Student: A tryptophan on one of the target's strands meets several residues of this nanobody at once. What are the two proteins?

Tutor: The target is a NUDIX domain-containing protein from Halocatena marina. Every structure and binding outcome here comes from computer prediction, with nothing measured.

Student: Here is the target sequence: MGKNACPTCTVHIFHVPCPCAGVAVRKEATVLLIQRASPPYQGTWALPGGVIEYGESPDEAATRELREESNLTVSPTDLTLTSTRGWNDEVDDPYDVSTVRVCFGVSRVQTTGEPKAGADVQAVRFWSPKKSKRSYNRVS

And the starting nanobody, numbered sequentially along its chain: EVQLVESGGGVVQPGGSLRLSCVASRITIEDLMLAWYRQTPGNQRDWLATIDSDGSTEYADSVKGRFTVSRDNAKNTVYLQMNSLRPEDTALYYCRDDDDGYWGQGTLVTVSS

Predicted complex (target, then binder):
Amino acid sequence: MGKNACPTCTVHIFHVPCPCAGVAVRKEATVLLIQRASPPYQGTWALPGGVIEYGESPDEAATRELREESNLTVSPTDLTLTSTRGWNDEVDDPYDVSTVRVCFGVSRVQTTGEPKAGADVQAVRFWSPKKSKRSYNRVS
Amino acid sequence: EVQLVESGGGVVQPGGSLRLSCVASRITIEDLMLAWYRQTPGNQRDWLATIDSDGSTEYADSVKGRFTVSRDNAKNTVYLQMNSLRPEDTALYYCRDDDDGYWGQGTLVTVSS
Repeated sequence: MGKNACPTCTVHIFHVPCPCAGVAVRKEATVLLIQRASPPYQGTWALPGGVIEYGESPDEAATRELREESNLTVSPTDLTLTSTRGWNDEVDDPYDVSTVRVCFGVSRVQTTGEPKAGADVQAVRFWSPKKSKRSYNRVS
Repeated sequence: EVQLVESGGGVVQPGGSLRLSCVASRITIEDLMLAWYRQTPGNQRDWLATIDSDGSTEYADSVKGRFTVSRDNAKNTVYLQMNSLRPEDTALYYCRDDDDGYWGQGTLVTVSS
């Protein structure tokens, strides 16, 4: 519980997880992944996604990140919520980050554009993860 | 609890070979995307290789041609064959379930004369 009060200003300081959103773009039995170009988790294949910025809803963040990382555009209203996850135990994670992750799904045919690696992404590729119902863990 | 347990690390001379194993328990790897990483002191973990459920692979440029990732679903095990080892390959090697975010505890590889 966030009961750490500043001794000089009496403001409560809260330790909160980082809010993140991502989207699985599906093409038949495959899903689009991006390869991270930067730390943390450089080189890891993950869903397009990242931090939900101030004033964004999760679906808006997911579509923004999809466009930025993969060049694909989709309306937030076309996304389907697939899962939400929280990670409060990051001891085994080398970056020790606590996150709340909201994951969406959409079909490739509902998107526009050609997949292309964006800034902070070194490659994009459709992969065949057979258990595509699970959300992928992502730093951002 | 899901566990990934790496083994096969050790001390080897430059030019030598090692095969690392990652045995999963309480999770079946058949449907998973699995990857190998390594870490040197003071640095973040570096991605090395990925193997998808259909056997498709990808490698970091630094290990391409020297390392081979493979899977044996019947043994619930992923392997990393490391050939032509160099002193800069000295690191703690981890396997990771990239679908679920589970890490192994790591196995140490030391390449020295």

Tutor: That tryptophan is the target's Trp127. Each variant puts mutations into the binder and is compared with the parent sequence, the best design so far.

Student: What does Asp98 to Ser do? In CDR3, the aspartate only grazes the target's Thr44.

Tutor: The predicted effect is negative, and the variant has no reliable placement on the target. So faint a contact doesn't explain the loss.

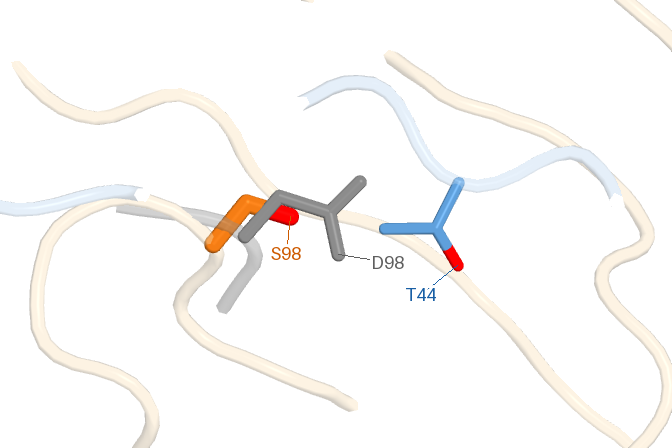
Asp98 to Ser near the target's Thr44, with the old side chain gray, the new one orange and target residues blue. Here and below, any dashes link polar atoms that lie close in one sampled model; the text goes by what most predictions agree on, which may be fewer bonds.

Student: What about Asp31 to Asn with Asp98 to Glu? Asp31, in CDR1, rests against the target's Lys130 and Lys131.

Tutor: Together they have a strongly negative predicted effect, leaving the binding mode uncertain. Removing an acid beside lysines may cost electrostatic attraction, but either mutation could be responsible.

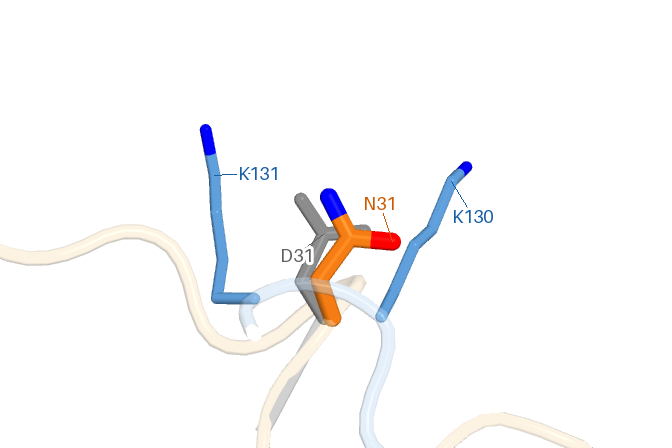
Asp31 to Asn, overlaid on the parent's pose, with the target's Lys130 and Lys131.

Student: And Met33 to Tyr with Thr57 to Arg? Met33 in CDR1 lies against the target's Leu33 and Trp127, while Thr57 in CDR2 brushes its Arg125.

Tutor: The predicted effect is very negative, with no dependable complex. A rigid ring may not fit where flexible methionine does, and the new arginine could repel Arg125.

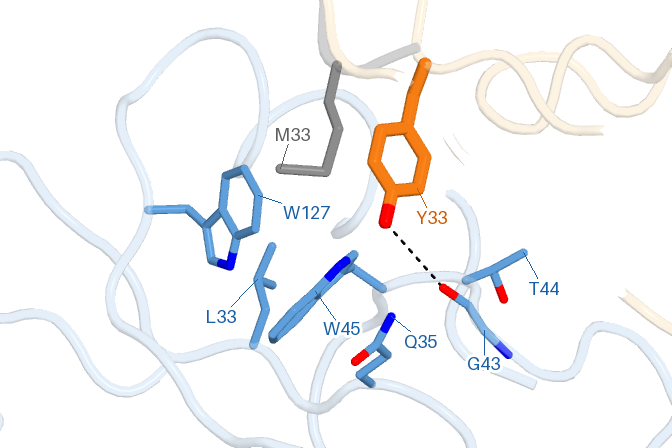
Met33 to Tyr among the target's Leu33, Trp45 and Trp127.

Student: Thr50 in CDR2 touches the target's Trp45 and Trp127. How does Thr50 to Asn fare?

Tutor: This mutation alone has a large negative predicted effect, and no clear pose emerges. Threonine's methyl group probably suits those aromatic rings better than a polar amide does.

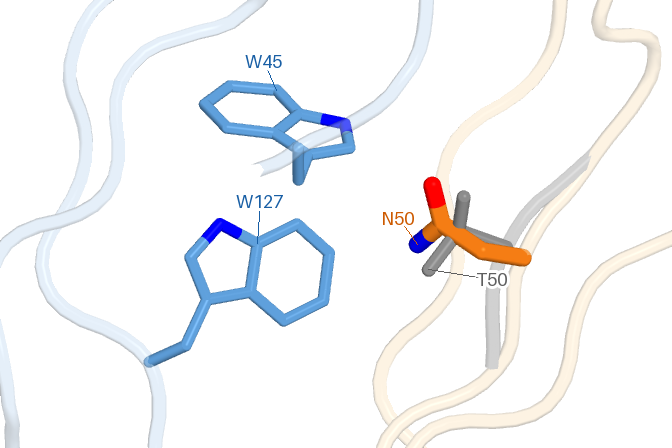
Thr50 to Asn, overlaid on the parent's pose, with the target's Trp45 and Trp127.

Student: Take Asp52 to Ser, Ser53 to Gly and Asp99 to Tyr. Both CDR2 residues hydrogen-bond to the backbone of the target's Ser128, and Asp52 also leans on Trp127. Asp99 in CDR3 skims the target's Pro129 and Ser135.

Tutor: The predicted effect is sharply negative, and the nanobody's position becomes uncertain. Disrupting the bonds to Ser128 is a plausible cause, though the bulky tyrosine could contribute.

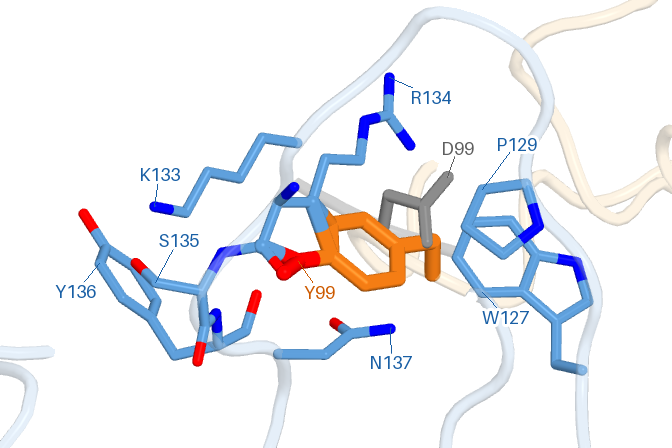
Asp99 to Tyr near the target's Pro129, Ser135 and Tyr136.

Student: What of Asp52 to His, at that same spot by the target's Ser128, with Gly101 to Thr? Gly101 in CDR3 has no lasting contact.

Tutor: The pair's predicted effect is heavily negative, without a trustworthy pose. Histidine may not reproduce aspartate's compact hydrogen bond, or CDR3 may need glycine's flexibility.

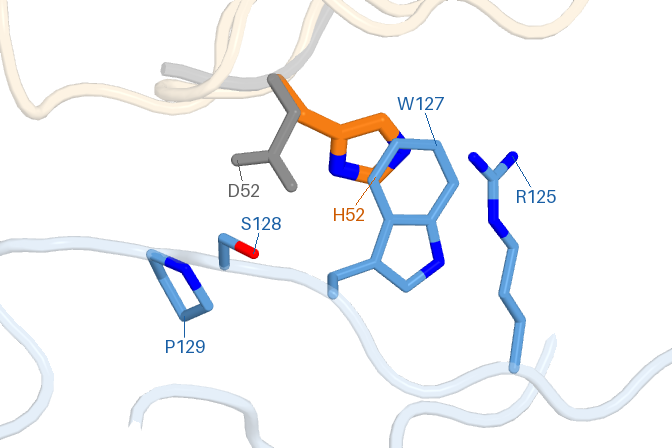
Asp52 to His, overlaid on the parent's pose, near the target's Trp127 and Ser128.

Student: Arg96 in CDR3 only just reaches the target's Thr44 and Asn137. What happens with Arg96 to Gln?

Tutor: A large negative effect is predicted, and the complex is poorly defined. Those marginal contacts don't account for it.

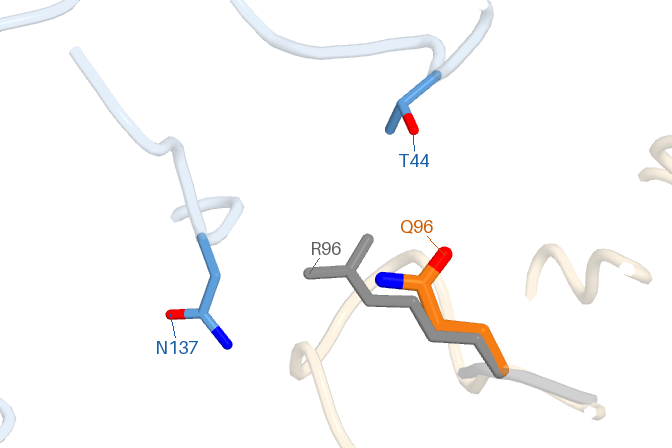
Arg96 to Gln, overlaid on the parent's pose, with the target's Thr44 and Asn137.

Student: And Arg96 to Lys, which keeps the charge?

Tutor: Its predicted effect is negative too, though less severe, and the pose is still unreliable. Charge may supply part of what is needed, with arginine's shape or hydrogen bonding perhaps supporting the loop. The starting design remains the parent sequence.

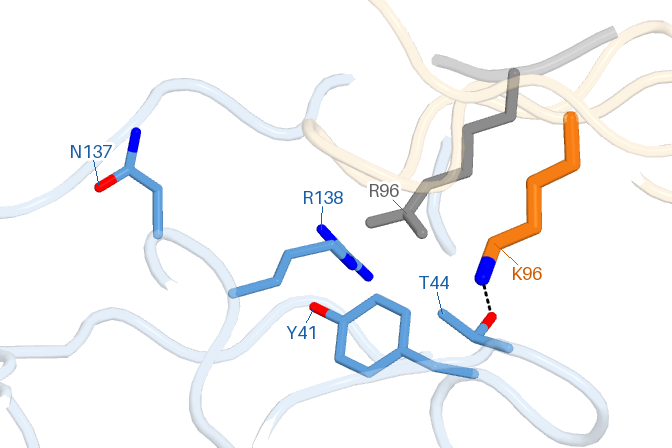
Arg96 to Lys near the target's Thr44, Asn137 and Arg138.

Student: Ser56 in CDR2 lightly touches the target's Arg125 and Trp127. What does Ser56 to Asp do?

Tutor: The predicted effect is strongly positive, making this the parent sequence. Asp56 still only grazes those residues, but the pose shifts. The binder's Met33 gains the target's Trp45 and Pro129, and its Leu32 reaches Lys130. In the framework, Tyr37 loses a hydrogen bond to the target's Thr44, and Trp103 leaves the target's Tyr41. Attraction to Arg125 may help, although no salt bridge appears.

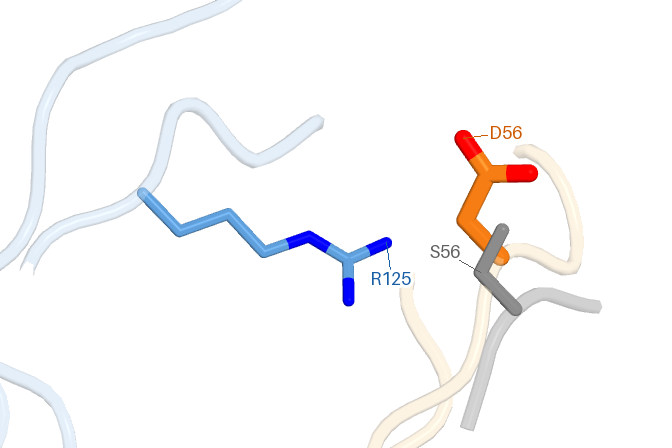
Ser56 to Asp beside the target's Arg125.

Student: What about Met33 to Tyr with Ser53 to Val? Met33 now nestles among the target's Leu33, Trp45, Trp127 and Pro129, and Ser53 bonds to its Ser128 backbone.

Tutor: The predicted effect is severely negative, with no convincing pose. Tyrosine may crowd that hydrophobic patch, and valine lacks serine's hydrogen-bonding hydroxyl.

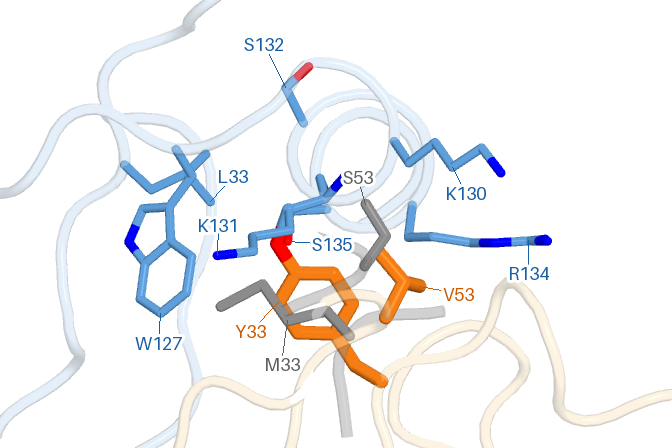
Met33 to Tyr and Ser53 to Val near the target's Leu33, Trp127 and Lys130.

Student: Consider Asp56 to Thr with Thr57 to Met. Asp56 skims the target's Arg125 and Trp127, and Thr57's backbone hydrogen-bonds to Arg125.

Tutor: These have a strongly negative predicted effect. Thr56 settles against Trp127, while Met57 only brushes both target residues, without the hydrogen bond. Losing that bond, the negative charge or both could explain it.

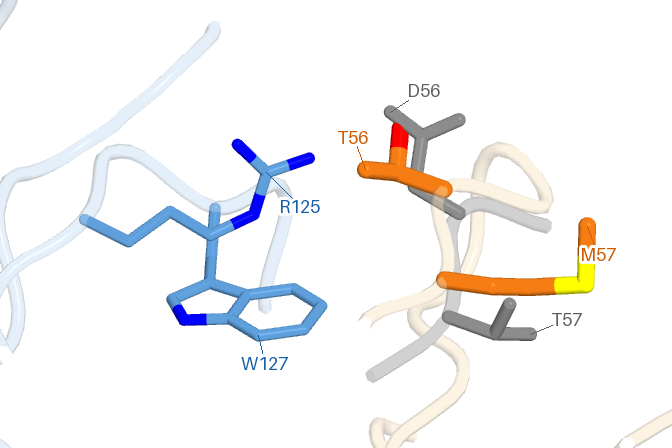
Asp56 to Thr and Thr57 to Met by the target's Arg125 and Trp127.

Student: Tyr102 in CDR3 has no persistent target contact. Does Tyr102 to Asn matter?

Tutor: The predicted effect is neutral, so the parent sequence stays. Asparagine makes no lasting contact either, suggesting that the ring contributes little.

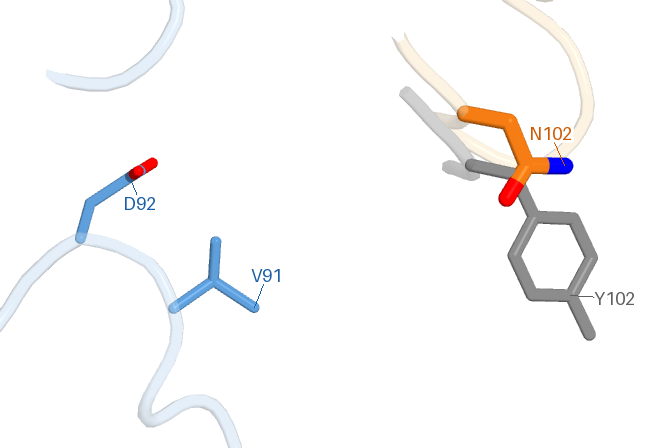
Tyr102 to Asn, with the target's Val91 and Asp92.

Student: And Asp54 to Asn with Asp99 to Gln? Asp54 in CDR2 hydrogen-bonds to the target's Ser128. Asp99 lies against its Pro129 and Lys130, bonding to the lysine's backbone.

Tutor: The predicted effect is negligible, and neither is kept. In a shifted pose, Asn54 loses its bond, while Gln99 keeps the Lys130 bond and reaches the target's Tyr136. The binder's Asp31 moves its backbone bond from Lys130 to Lys131. Gains and losses may cancel.

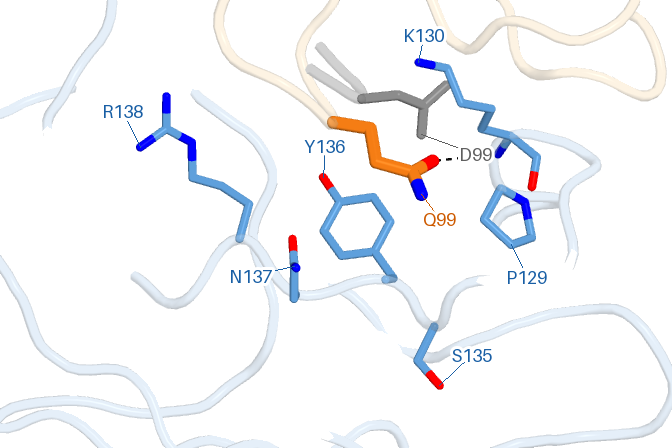
Asp99 to Gln near the target's Pro129, Lys130 and Tyr136.

Student: What of Met33 to Trp, Asp100 to Tyr and Tyr102 to Asn? Met33 sits in the hydrophobic patch, Asp100 in CDR3 forms a salt bridge with the target's Lys130, and Tyr102 has no steady partner.

Tutor: The predicted effect is large and negative, and the pose is unresolved. Asn102 alone is neutral, so suspicion falls on the new rings. Tryptophan may be too big for the patch, and tyrosine cannot keep the salt bridge.

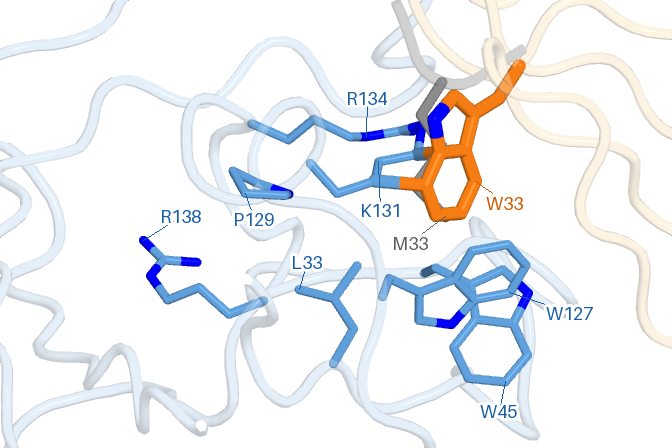
Met33 to Trp among the target's Leu33, Trp45, Trp127 and Pro129.

Student: How about Glu58 to Ala, Asp100 to Asn and Tyr102 to Pro? Glu58 in CDR2 pairs with the target's Arg125 and touches Trp127. Asp100 pairs with its Lys130, and Tyr102 remains free of it.

Tutor: The predicted effect is positive, and all three enter the parent sequence. Both salt bridges go and the pose shifts. Ala58 still touches Trp127, Asn100 meets the target's Trp87 and Arg138, and Pro102 makes no stable contact. The binder's Asp31 bonds to the target's Ser132 and Met33 reaches Tyr136, although the binder's Arg96 nears the like-charged Arg138. The new fit may outweigh the lost bridges, but no single mutation can take the credit.

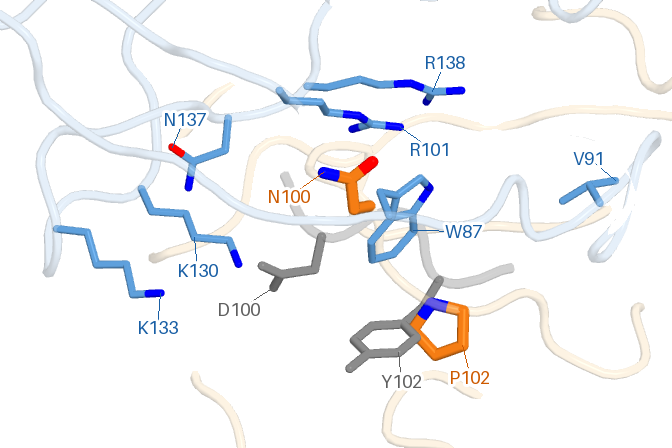
Asp100 to Asn and Tyr102 to Pro near the target's Trp87, Lys130 and Arg138.

Student: And Asp54 to Ser with Asp98 to Gln? Asp54 bonds to the target's Ser128. Asp98 now forms a salt bridge with its Arg138 and backbone hydrogen bonds to Tyr136 and Arg138.

Tutor: A positive effect is predicted, so both are carried forward. Ser54 merely grazes Ser128. Gln98 gives up the salt bridge but lies against the target's Thr44 and Trp45, hydrogen-bonds to Tyr136 and keeps the backbone bond to Arg138. The binder's Tyr37 regains its Thr44 bond. A long, neutral side chain may suit this partly aromatic spot, though Ser54 could also contribute.

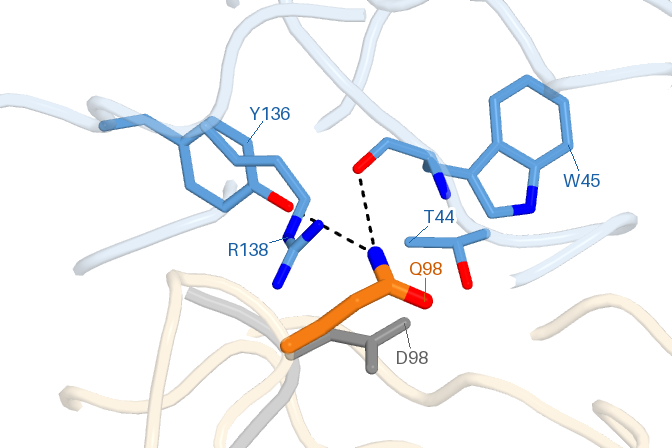
Asp98 to Gln among the target's Thr44, Trp45, Tyr136 and Arg138.

Student: Asn100 now rests on the target's Trp87 and hydrogen-bonds to its Arg101 and Arg138. What does Asn100 to Asp do?

Tutor: Its predicted effect is essentially nil, and Asn100 stays. Aspartate keeps the packing and forms salt bridges with both arginines. Their benefit may be offset by the cost of stripping water from a charged group.

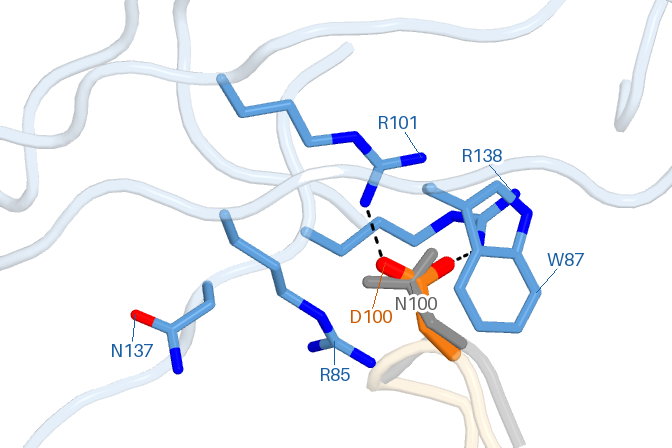
Asn100 to Asp by the target's Trp87, Arg101 and Arg138.

Student: What about Leu34 to Met in CDR1, with Pro102 to Tyr? Neither old residue holds a contact with the target.

Tutor: The predicted effect is negative, so both are dropped. The new residues also lack steady contacts, yet the binder's Asp31 loses its bond to the target's Ser132 backbone, Met33 leaves Tyr136, and Gln98 leaves Trp45. An indirect change in loop shape seems likely.

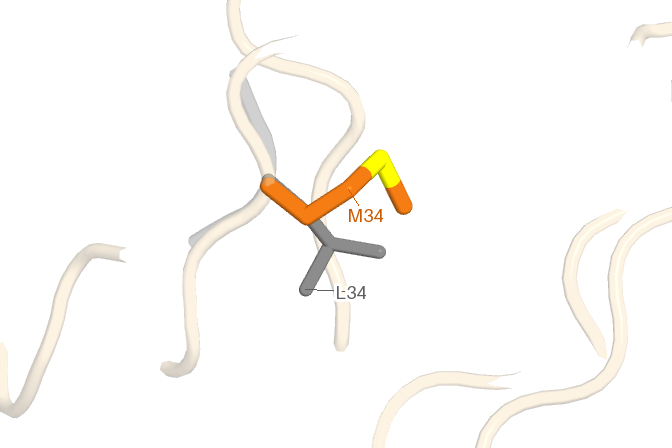
Leu34 to Met, with no target residue close enough to show.

Student: Which design is best overall?

Tutor: The one carrying Ser54, Asp56, Ala58, Gln98, Asn100 and Pro102. Its predicted effect relative to the start is strongly positive, and its interface is modelled with confidence: EVQLVESGGGVVQPGGSLRLSCVASRITIEDLMLAWYRQTPGNQRDWLATIDSSGDTAYADSVKGRFTVSRDNAKNTVYLQMNSLRPEDTALYYCRDQDNGPWGQGTLVTVSS

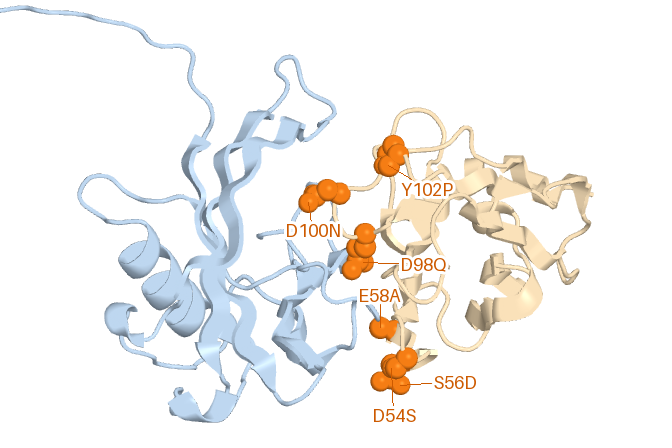
The final complex, with the target pale blue, the binder pale orange and the side chains that differ from the start as orange spheres.

Student: So what does this target want from a binder?

Tutor: The predictions favor compact or flexible side chains against the target's Trp45 and Trp127, namely the binder's Met33 and Thr50. They favor Asp52 and Ser53 bonding to the target's Ser128 backbone, and Asp56 near its Arg125, with Thr57 alongside. Acidic Asp31 and Asp99 meet the target's lysine-rich loop, though glutamine appears tolerable at 99.

In CDR3, they favor keeping Arg96, with glutamine at 98 and either asparagine or aspartate at 100 facing the target's arginines. Leu34 and Pro102 are best kept together, despite making no steady contact.

The predictions argue against asparagine at binder position 50 and against replacing Arg96. Aromatic rings at 33 also look risky, although they only appear with other mutations. Extra salt bridges alone need not improve predicted binding.